Antibody substitutions against ferrous iron transport protein A

The target is ferrous iron transport protein A from Pseudomonadaceae: MHDLQAQRRYRIAGYRPGIGAAFRQRLFSMGLLPGAELQVRRVAPLGDPVQVDTRQCSLVLRRRDLAFLQLTPQD

The starting antibody Fv, numbered sequentially along each chain, was: VH: EVQLVESGGGLVQPGRSLTLSCGASGFTFKDSDMHWVRQAPGKGLEWVSGIYDYTGKAGYADSVKGRFIISRDNAKNSLYLHMRSLTAEDTALYYCAKDEYELGRELNNLAYWGQGTLVTVSS VL: QSVLTQPPSVSAAPGQKVAISCSGSTSNDGADGFSWYQQFPGTAPKLLLYDNNKRPSGIPDRFSGSKSGTSATLGITGLQTGDEAVYFCSTFDLDLSAALFGGGTKLTVL

All structures and binding effects described here were predicted by computation, and none was measured.

Round 1 combined heavy-chain G104M in CDR-H3 with light-chain K54Q in CDR-L2. The parent, at this point the starting design, could not be placed reliably on the target, so the old residues had no assignable contacts. Predicted affinity was essentially unchanged. The variant's placement was also uncertain, and the parent was kept.

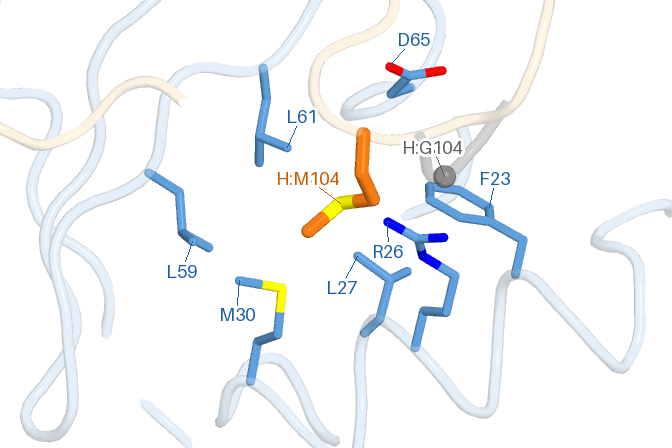
Heavy-chain G104M near target F23, R26 and D65, with the old side chain gray, the new one orange and target residues blue. In every panel, a dashed line is a polar contact in that particular model; the description keeps to bonds found in a majority of the models.

Round 2 made heavy-chain Y52F/L103V/L107T and light-chain S97H, spanning CDR-H2, CDR-H3 and CDR-L3. The set was predicted to impair binding and was dropped. With neither complex dependably modelled, no contact could explain why.

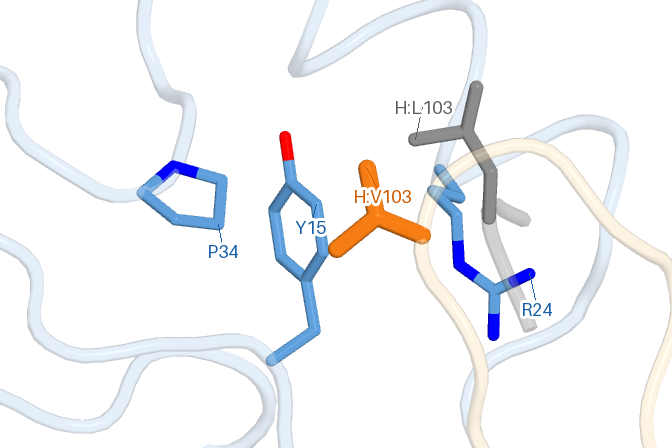
Heavy-chain L103V near target Y15, R24 and P34, with the parent laid onto the variant's pose.

Round 3 tested light-chain L94F, replacing a CDR-L3 leucine with an aromatic residue. The variant was about level with the parent by the score. Its position on the target remained unresolved, and it was not retained.

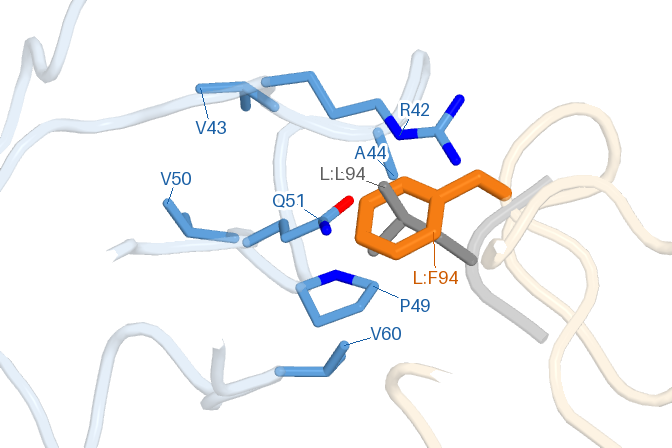
Light-chain L94F with target R42, A44, P49 and V60.

Round 4 put hydrophobic or aromatic residues into three loops through heavy-chain D53M/G59Y/Y101I and light-chain S97L. Predicted affinity was lower, so the parent stayed. No trustworthy interface emerged to suggest a cause.

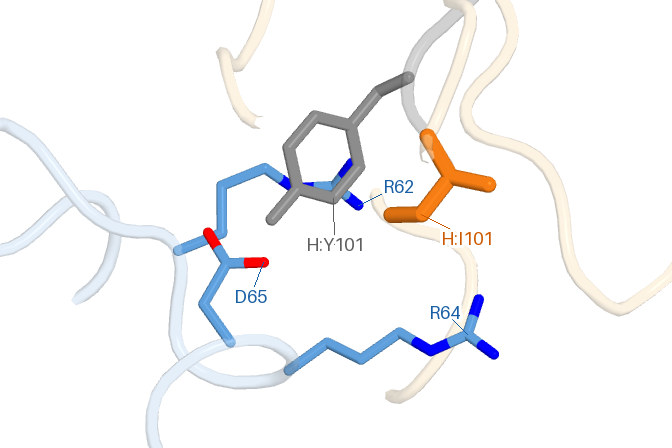
Heavy-chain Y101I with target R62, R64 and D65.

Round 5 enlarged two small residues, with heavy-chain A58V in CDR-H2 and light-chain S97Y. This pair was inferior by the score and was discarded, again without a reliable model to interpret.

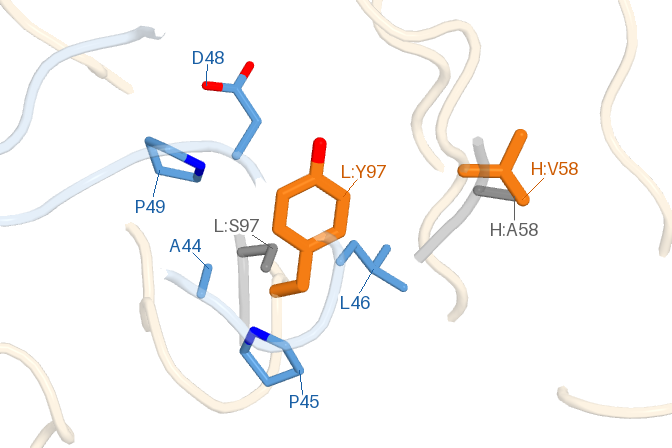
Light-chain S97Y and heavy-chain A58V with target P45, L46, D48 and P49.

Round 6 tested heavy-chain L103P in CDR-H3, where the leucine's contacts were likewise unknown. The substitution was predicted to improve binding greatly, and the variant became the parent. The complex could now be modelled with confidence, with the proline resting against F23 and F68 on the target's helices. Proline restricts the backbone and offers a compact nonpolar ring, so it may have held the loop in a shape suited to this aromatic patch.

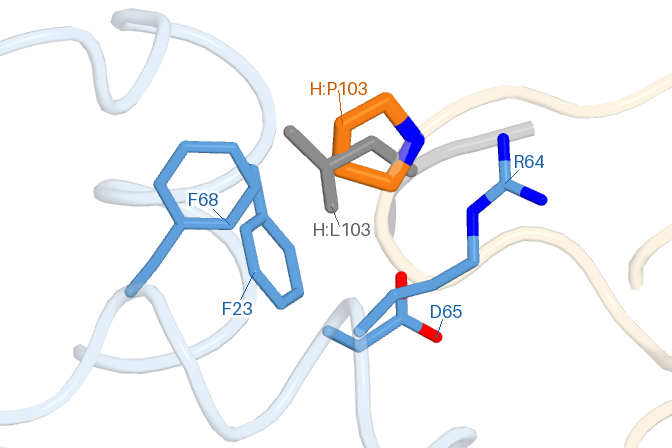
Heavy-chain L103P with target F23, R64, D65 and F68.

Round 7 made heavy-chain Y54L/L107M and light-chain N28W/D95Y. In the parent, heavy-chain Y54 lay against target D48 and R64, and heavy-chain L107 against target P49 and R62. Light-chain N28 touched target V60 and had a backbone hydrogen bond with target Q51, while light-chain D95 formed a salt bridge with target R42. Predicted affinity fell, and the set was rejected. The new leucine met target R63, and the methionine added target D48. The tryptophan spread over target R42, A44, Q51 and V60, and the tyrosine leaned on R42, but the hydrogen bond and salt bridge were gone. The added surface may not have repaid those polar losses.

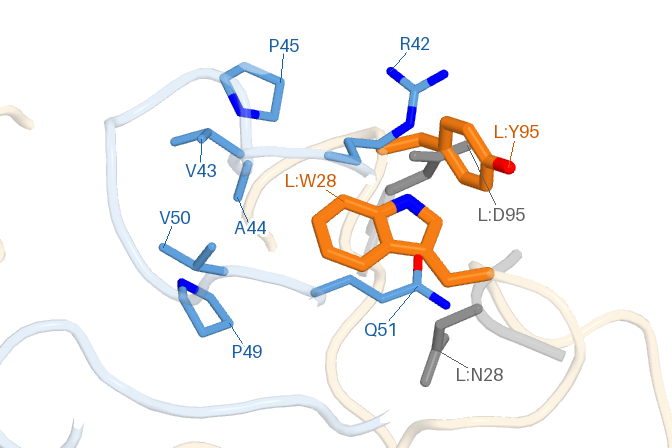
Light-chain N28W/D95Y with target R42, A44 and Q51.

Round 8 tested heavy-chain Y101R/L107F. Y101 had lain along target R62 and R64 and hydrogen-bonded to target D65, with L107 also next to R62. The variant was far inferior by the score and was dropped. The new arginine formed a salt bridge with D65 but brought positive charge close to R62 and R64, while the phenylalanine found no stable contact. Repulsion and lost packing could each have contributed.

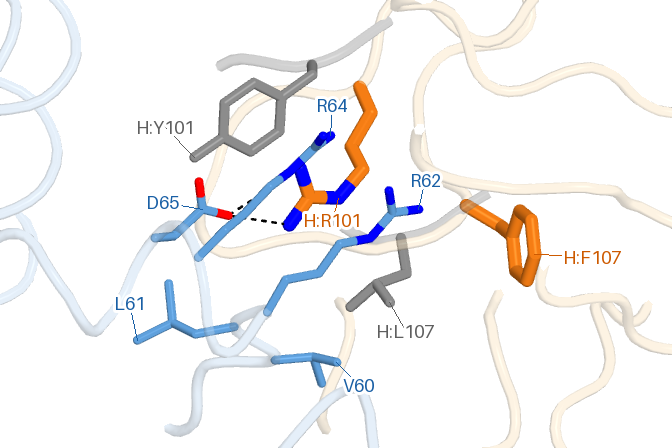
Heavy-chain Y101R/L107F with target R62, R64 and D65, the parent being laid onto the variant's pose.

Round 9 tried light-chain L94F on the parent carrying heavy-chain P103. Here the leucine touched target R42, A44, P49 and V60. The substitution was predicted to impair binding and was not kept. The ring reached target V43, V50 and Q51 as well, but hydrogen bonds from heavy-chain K57 to target L46 and from light-chain N28 to target Q51 disappeared. Its bulk may have nudged the antibody out of position, a cost that the unresolved complex of round 3 could have hidden.

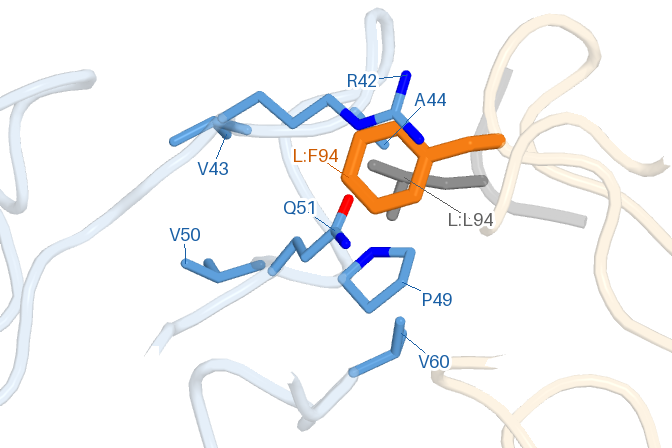
Light-chain L94F with target V43, P49, V50 and Q51.

Round 10 made light-chain A31F/D32I/F92L/D95P. In CDR-L1, A31 had touched target Q51, S58 and L59 and shared a backbone hydrogen bond with target V60, which light-chain D32 also contacted. In CDR-L3, F92 covered target P49 and V60, and D95 paired with target R42. Predicted affinity was lower, and the parent stood. The new phenylalanine lacked the backbone bond, the isoleucine stayed on V60, the leucine kept only P49, and the proline merely grazed target P45. Giving up polar interactions probably hurt, though no single substitution could be blamed.

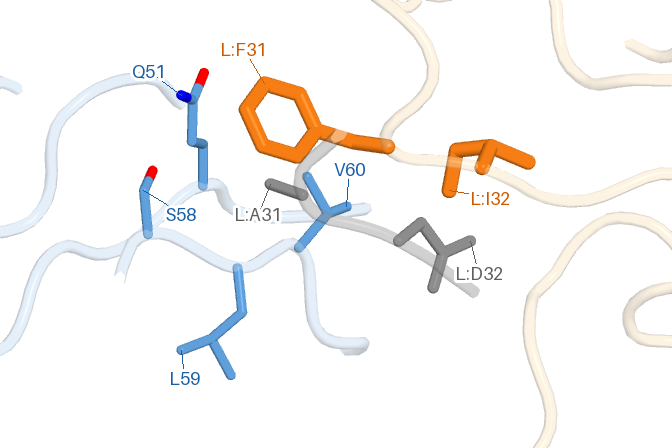
Light-chain A31F/D32I with target Q51, S58, L59 and V60.

Round 11 changed that same alanine alone, with light-chain A31L. The variant was inferior by the score and was set aside. Leucine touched target Q51, S58 and V60, but the backbone bond to V60 was lost, as was the bond between light-chain N28 and Q51. In this parent, a larger side chain seemingly disturbed how CDR-L1 met the target strand.

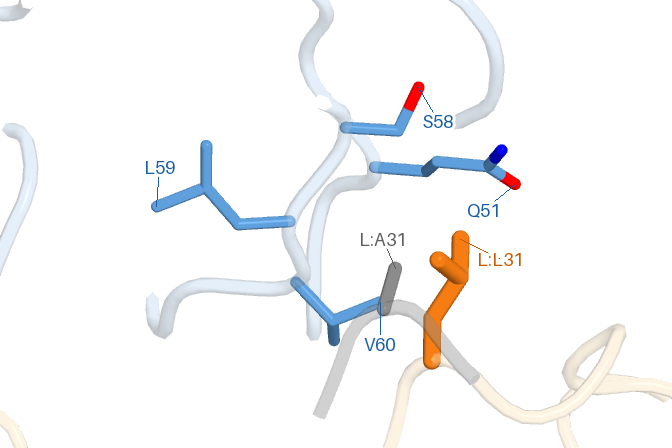
Light-chain A31L with target Q51, S58, L59 and V60.

Round 12 tested heavy-chain L107Y, at the leucine beside target P49 and R62. Predicted affinity dropped sharply, so the leucine stayed. Tyrosine kept the same neighbours, but heavy-chain P103 left target F68 and light-chain A31 lost its backbone bond to target V60. Together with the methionine and phenylalanine variants, this suggested limited room at the position.

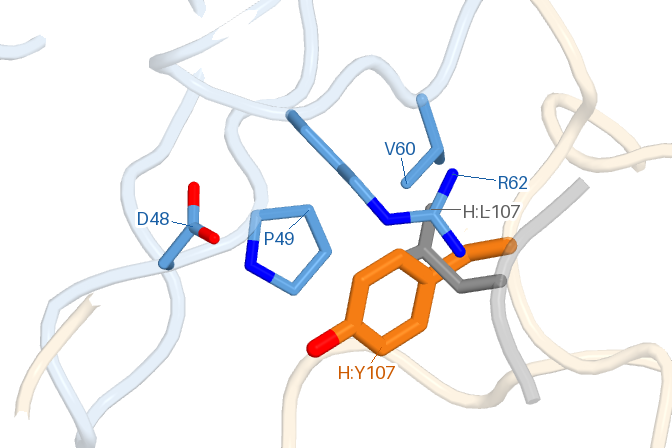
Heavy-chain L107Y with target D48, P49, V60 and R62.

Round 13 made light-chain S27H/A31F/D51A/L94Q. S27 had a backbone hydrogen bond with target R42, and D51 in CDR-L2 had a salt bridge with target R26. Light-chain A31 and L94 lay against the surface around target V60. The set was predicted to impair binding severely and was rejected. The variant could no longer be placed reliably, perhaps because several anchors were altered at once.

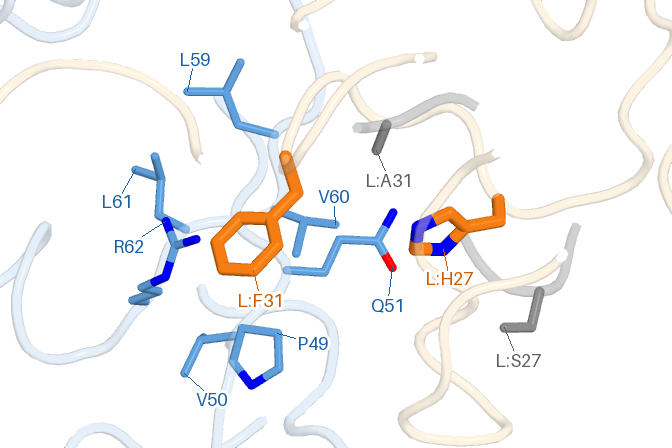
Light-chain S27H/A31F with target P49, Q51 and V60, the variant being laid onto the parent's pose.

Round 14 joined heavy-chain R105Q to light-chain D29I/A31I/L94F. Heavy-chain R105 had a backbone hydrogen bond with target R62, light-chain D29 paired with target R41, and light-chain A31 and L94 both met target V60. By the score the variant was far inferior, and it was discarded. The glutamine only brushed target R26, the isoleucine at 29 had no lasting partner, and the one at 31 merely touched V60. The phenylalanine spread as in round 9. Polar interactions had again been exchanged for bulk, a plausible reason for the decline.

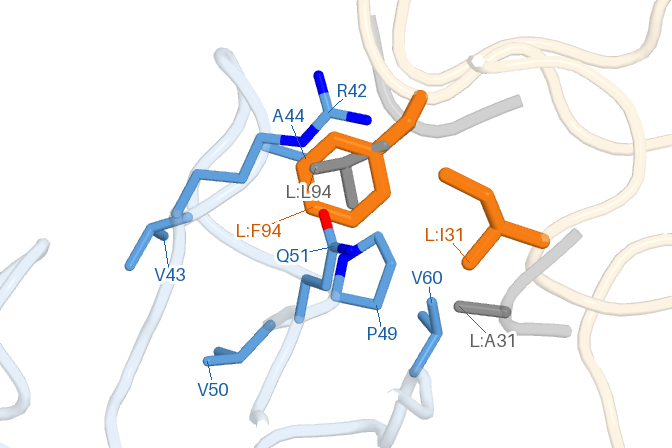
Light-chain A31I/L94F with target R42, P49, Q51 and V60.

Round 15 combined heavy-chain Y54D/E106Q/L107G with light-chain L96T. Heavy-chain Y54 had touched target D48 and R64, heavy-chain E106 had a backbone hydrogen bond with target R62, and heavy-chain L107 sat against target P49 and R62. Light-chain L96 had no consistent contact. Predicted affinity was higher, and all four substitutions passed into the new parent. The glutamine lay against target L59 and V60 and hydrogen-bonded to the V60 backbone, while the glycine made a backbone bond with R62. The aspartate had no steady partner, and the threonine just reached target P45. Removing the side chain at heavy-chain 107 may have let CDR-H3 settle differently, although that effect was not isolated.

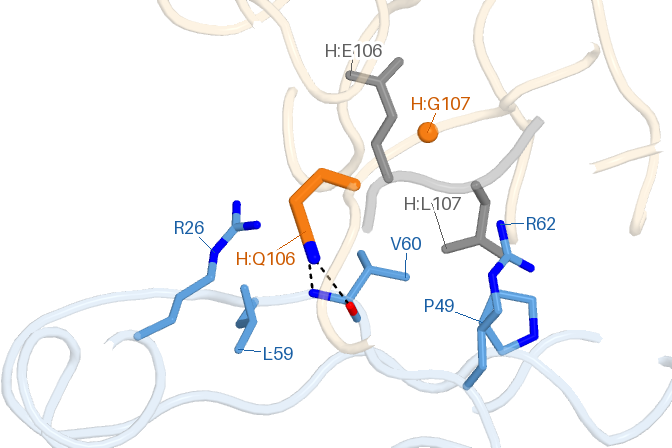
Heavy-chain E106Q/L107G with target P49, L59, V60 and R62.

Round 16 paired heavy-chain A58S with light-chain A31L. In this parent the heavy-chain alanine skimmed target L46, and the light-chain alanine touched only target Q51. The pair was predicted to improve binding and was carried forward. The serine remained marginal, while the leucine covered target Q51, S58 and V60. Heavy-chain D33 gained salt bridges with target R63 and R64, although light-chain D51 lost its bridge to target R26. Unlike in round 11, the light-chain alanine had no backbone bond to V60 left to lose, which may have made leucine affordable. A contribution from the serine could not be excluded.

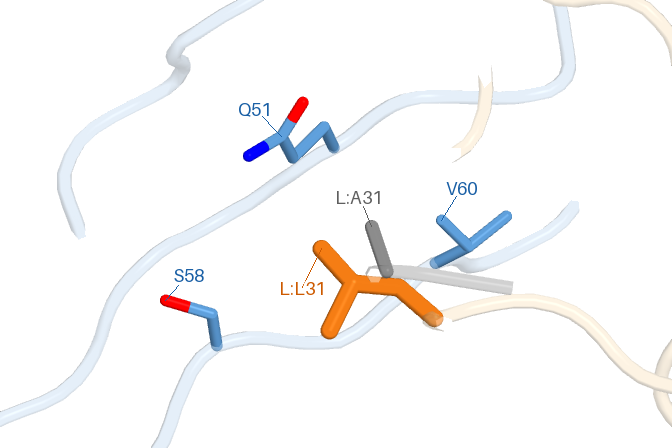
Light-chain A31L with target Q51, S58 and V60.

Round 17 tested light-chain F92I/S97Y. F92 had rested against target P49 and R62, and S97 touched target L46 and hydrogen-bonded to the backbone of target L46 and D48. Predicted affinity was much lower, and the parent was retained. The isoleucine kept only P49, and the tyrosine lay against L46 and P49 without the serine's bonds. Heavy-chain D99 also lost its salt bridge with R62. A small hydroxyl side chain probably suited this target loop better, though the smaller residue at light-chain 92 could also have mattered.

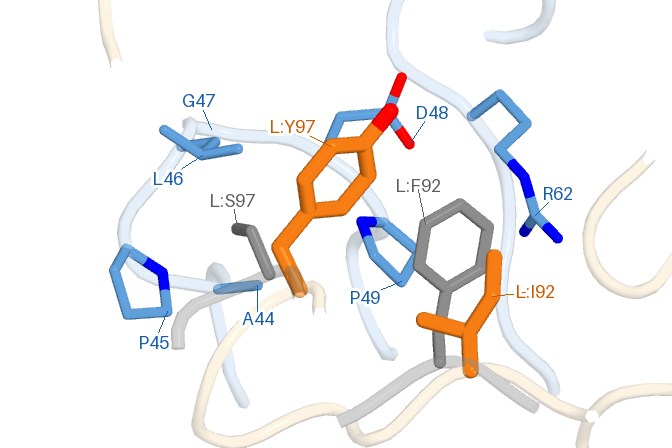
Light-chain F92I/S97Y with target L46, D48, P49 and R62.

Round 18 made heavy-chain D99E and light-chain D95S. Heavy-chain D99 paired with target R62, whereas light-chain D95 now only skirted target R42 and P45. Predicted binding was about the same, so the parent stayed. The glutamate preserved the salt bridge but approached the like-charged target D48, and the serine still brushed P45. Keeping the charge pair while altering a peripheral residue probably explained the small difference.

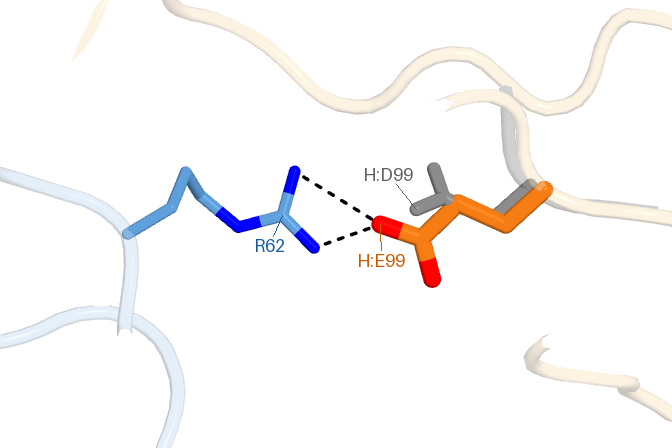
Heavy-chain D99E with target R62.

The best design was the one from round 16, carrying heavy-chain Y54D/A58S/L103P/E106Q/L107G and light-chain A31L/L96T. It was far superior to the start by the score, and its interface was modelled with confidence. Its sequence was: VH: EVQLVESGGGLVQPGRSLTLSCGASGFTFKDSDMHWVRQAPGKGLEWVSGIYDDTGKSGYADSVKGRFIISRDNAKNSLYLHMRSLTAEDTALYYCAKDEYEPGRQGNNLAYWGQGTLVTVSS VL: QSVLTQPPSVSAAPGQKVAISCSGSTSNDGLDGFSWYQQFPGTAPKLLLYDNNKRPSGIPDRFSGSKSGTSATLGITGLQTGDEAVYFCSTFDLDTSAALFGGGTKLTVL

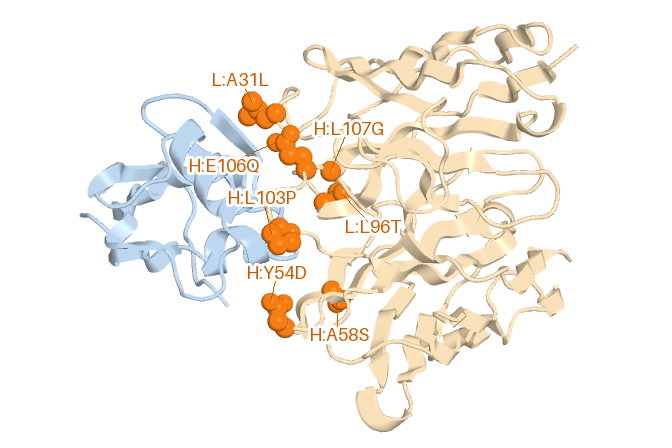
The whole final complex, with the target pale blue, the antibody pale orange and side chains that differ from the start as orange spheres.

Against this target, the predictions favored a compact, rigid proline at heavy-chain 103 beside target F23, the only substitution that raised predicted affinity when tested alone. They also favored acidic partners for the target's R62, R63 and R64, supplied in the best design by heavy-chain D33, D54 and D99, with heavy-chain Y101 lying along the arginines and hydrogen-bonding to target D65. Light-chain D29 similarly paired with target R42.

The target loop from L46 to P49 was best served by heavy-chain Y52, the ring of light-chain F92, a leucine at light-chain 94 and a small hydrogen-bonding serine at light-chain 97. Leucine at light-chain 31 suited the surface around target V60 only alongside other substitutions, and glycine at heavy-chain 107 was likewise accepted as part of a set. The predictions argued against aromatic bulk at heavy-chain 107 or light-chain 94, against sets that put positive charge beside the target's arginines, and against enlarging side chains at the cost of existing hydrogen bonds and salt bridges.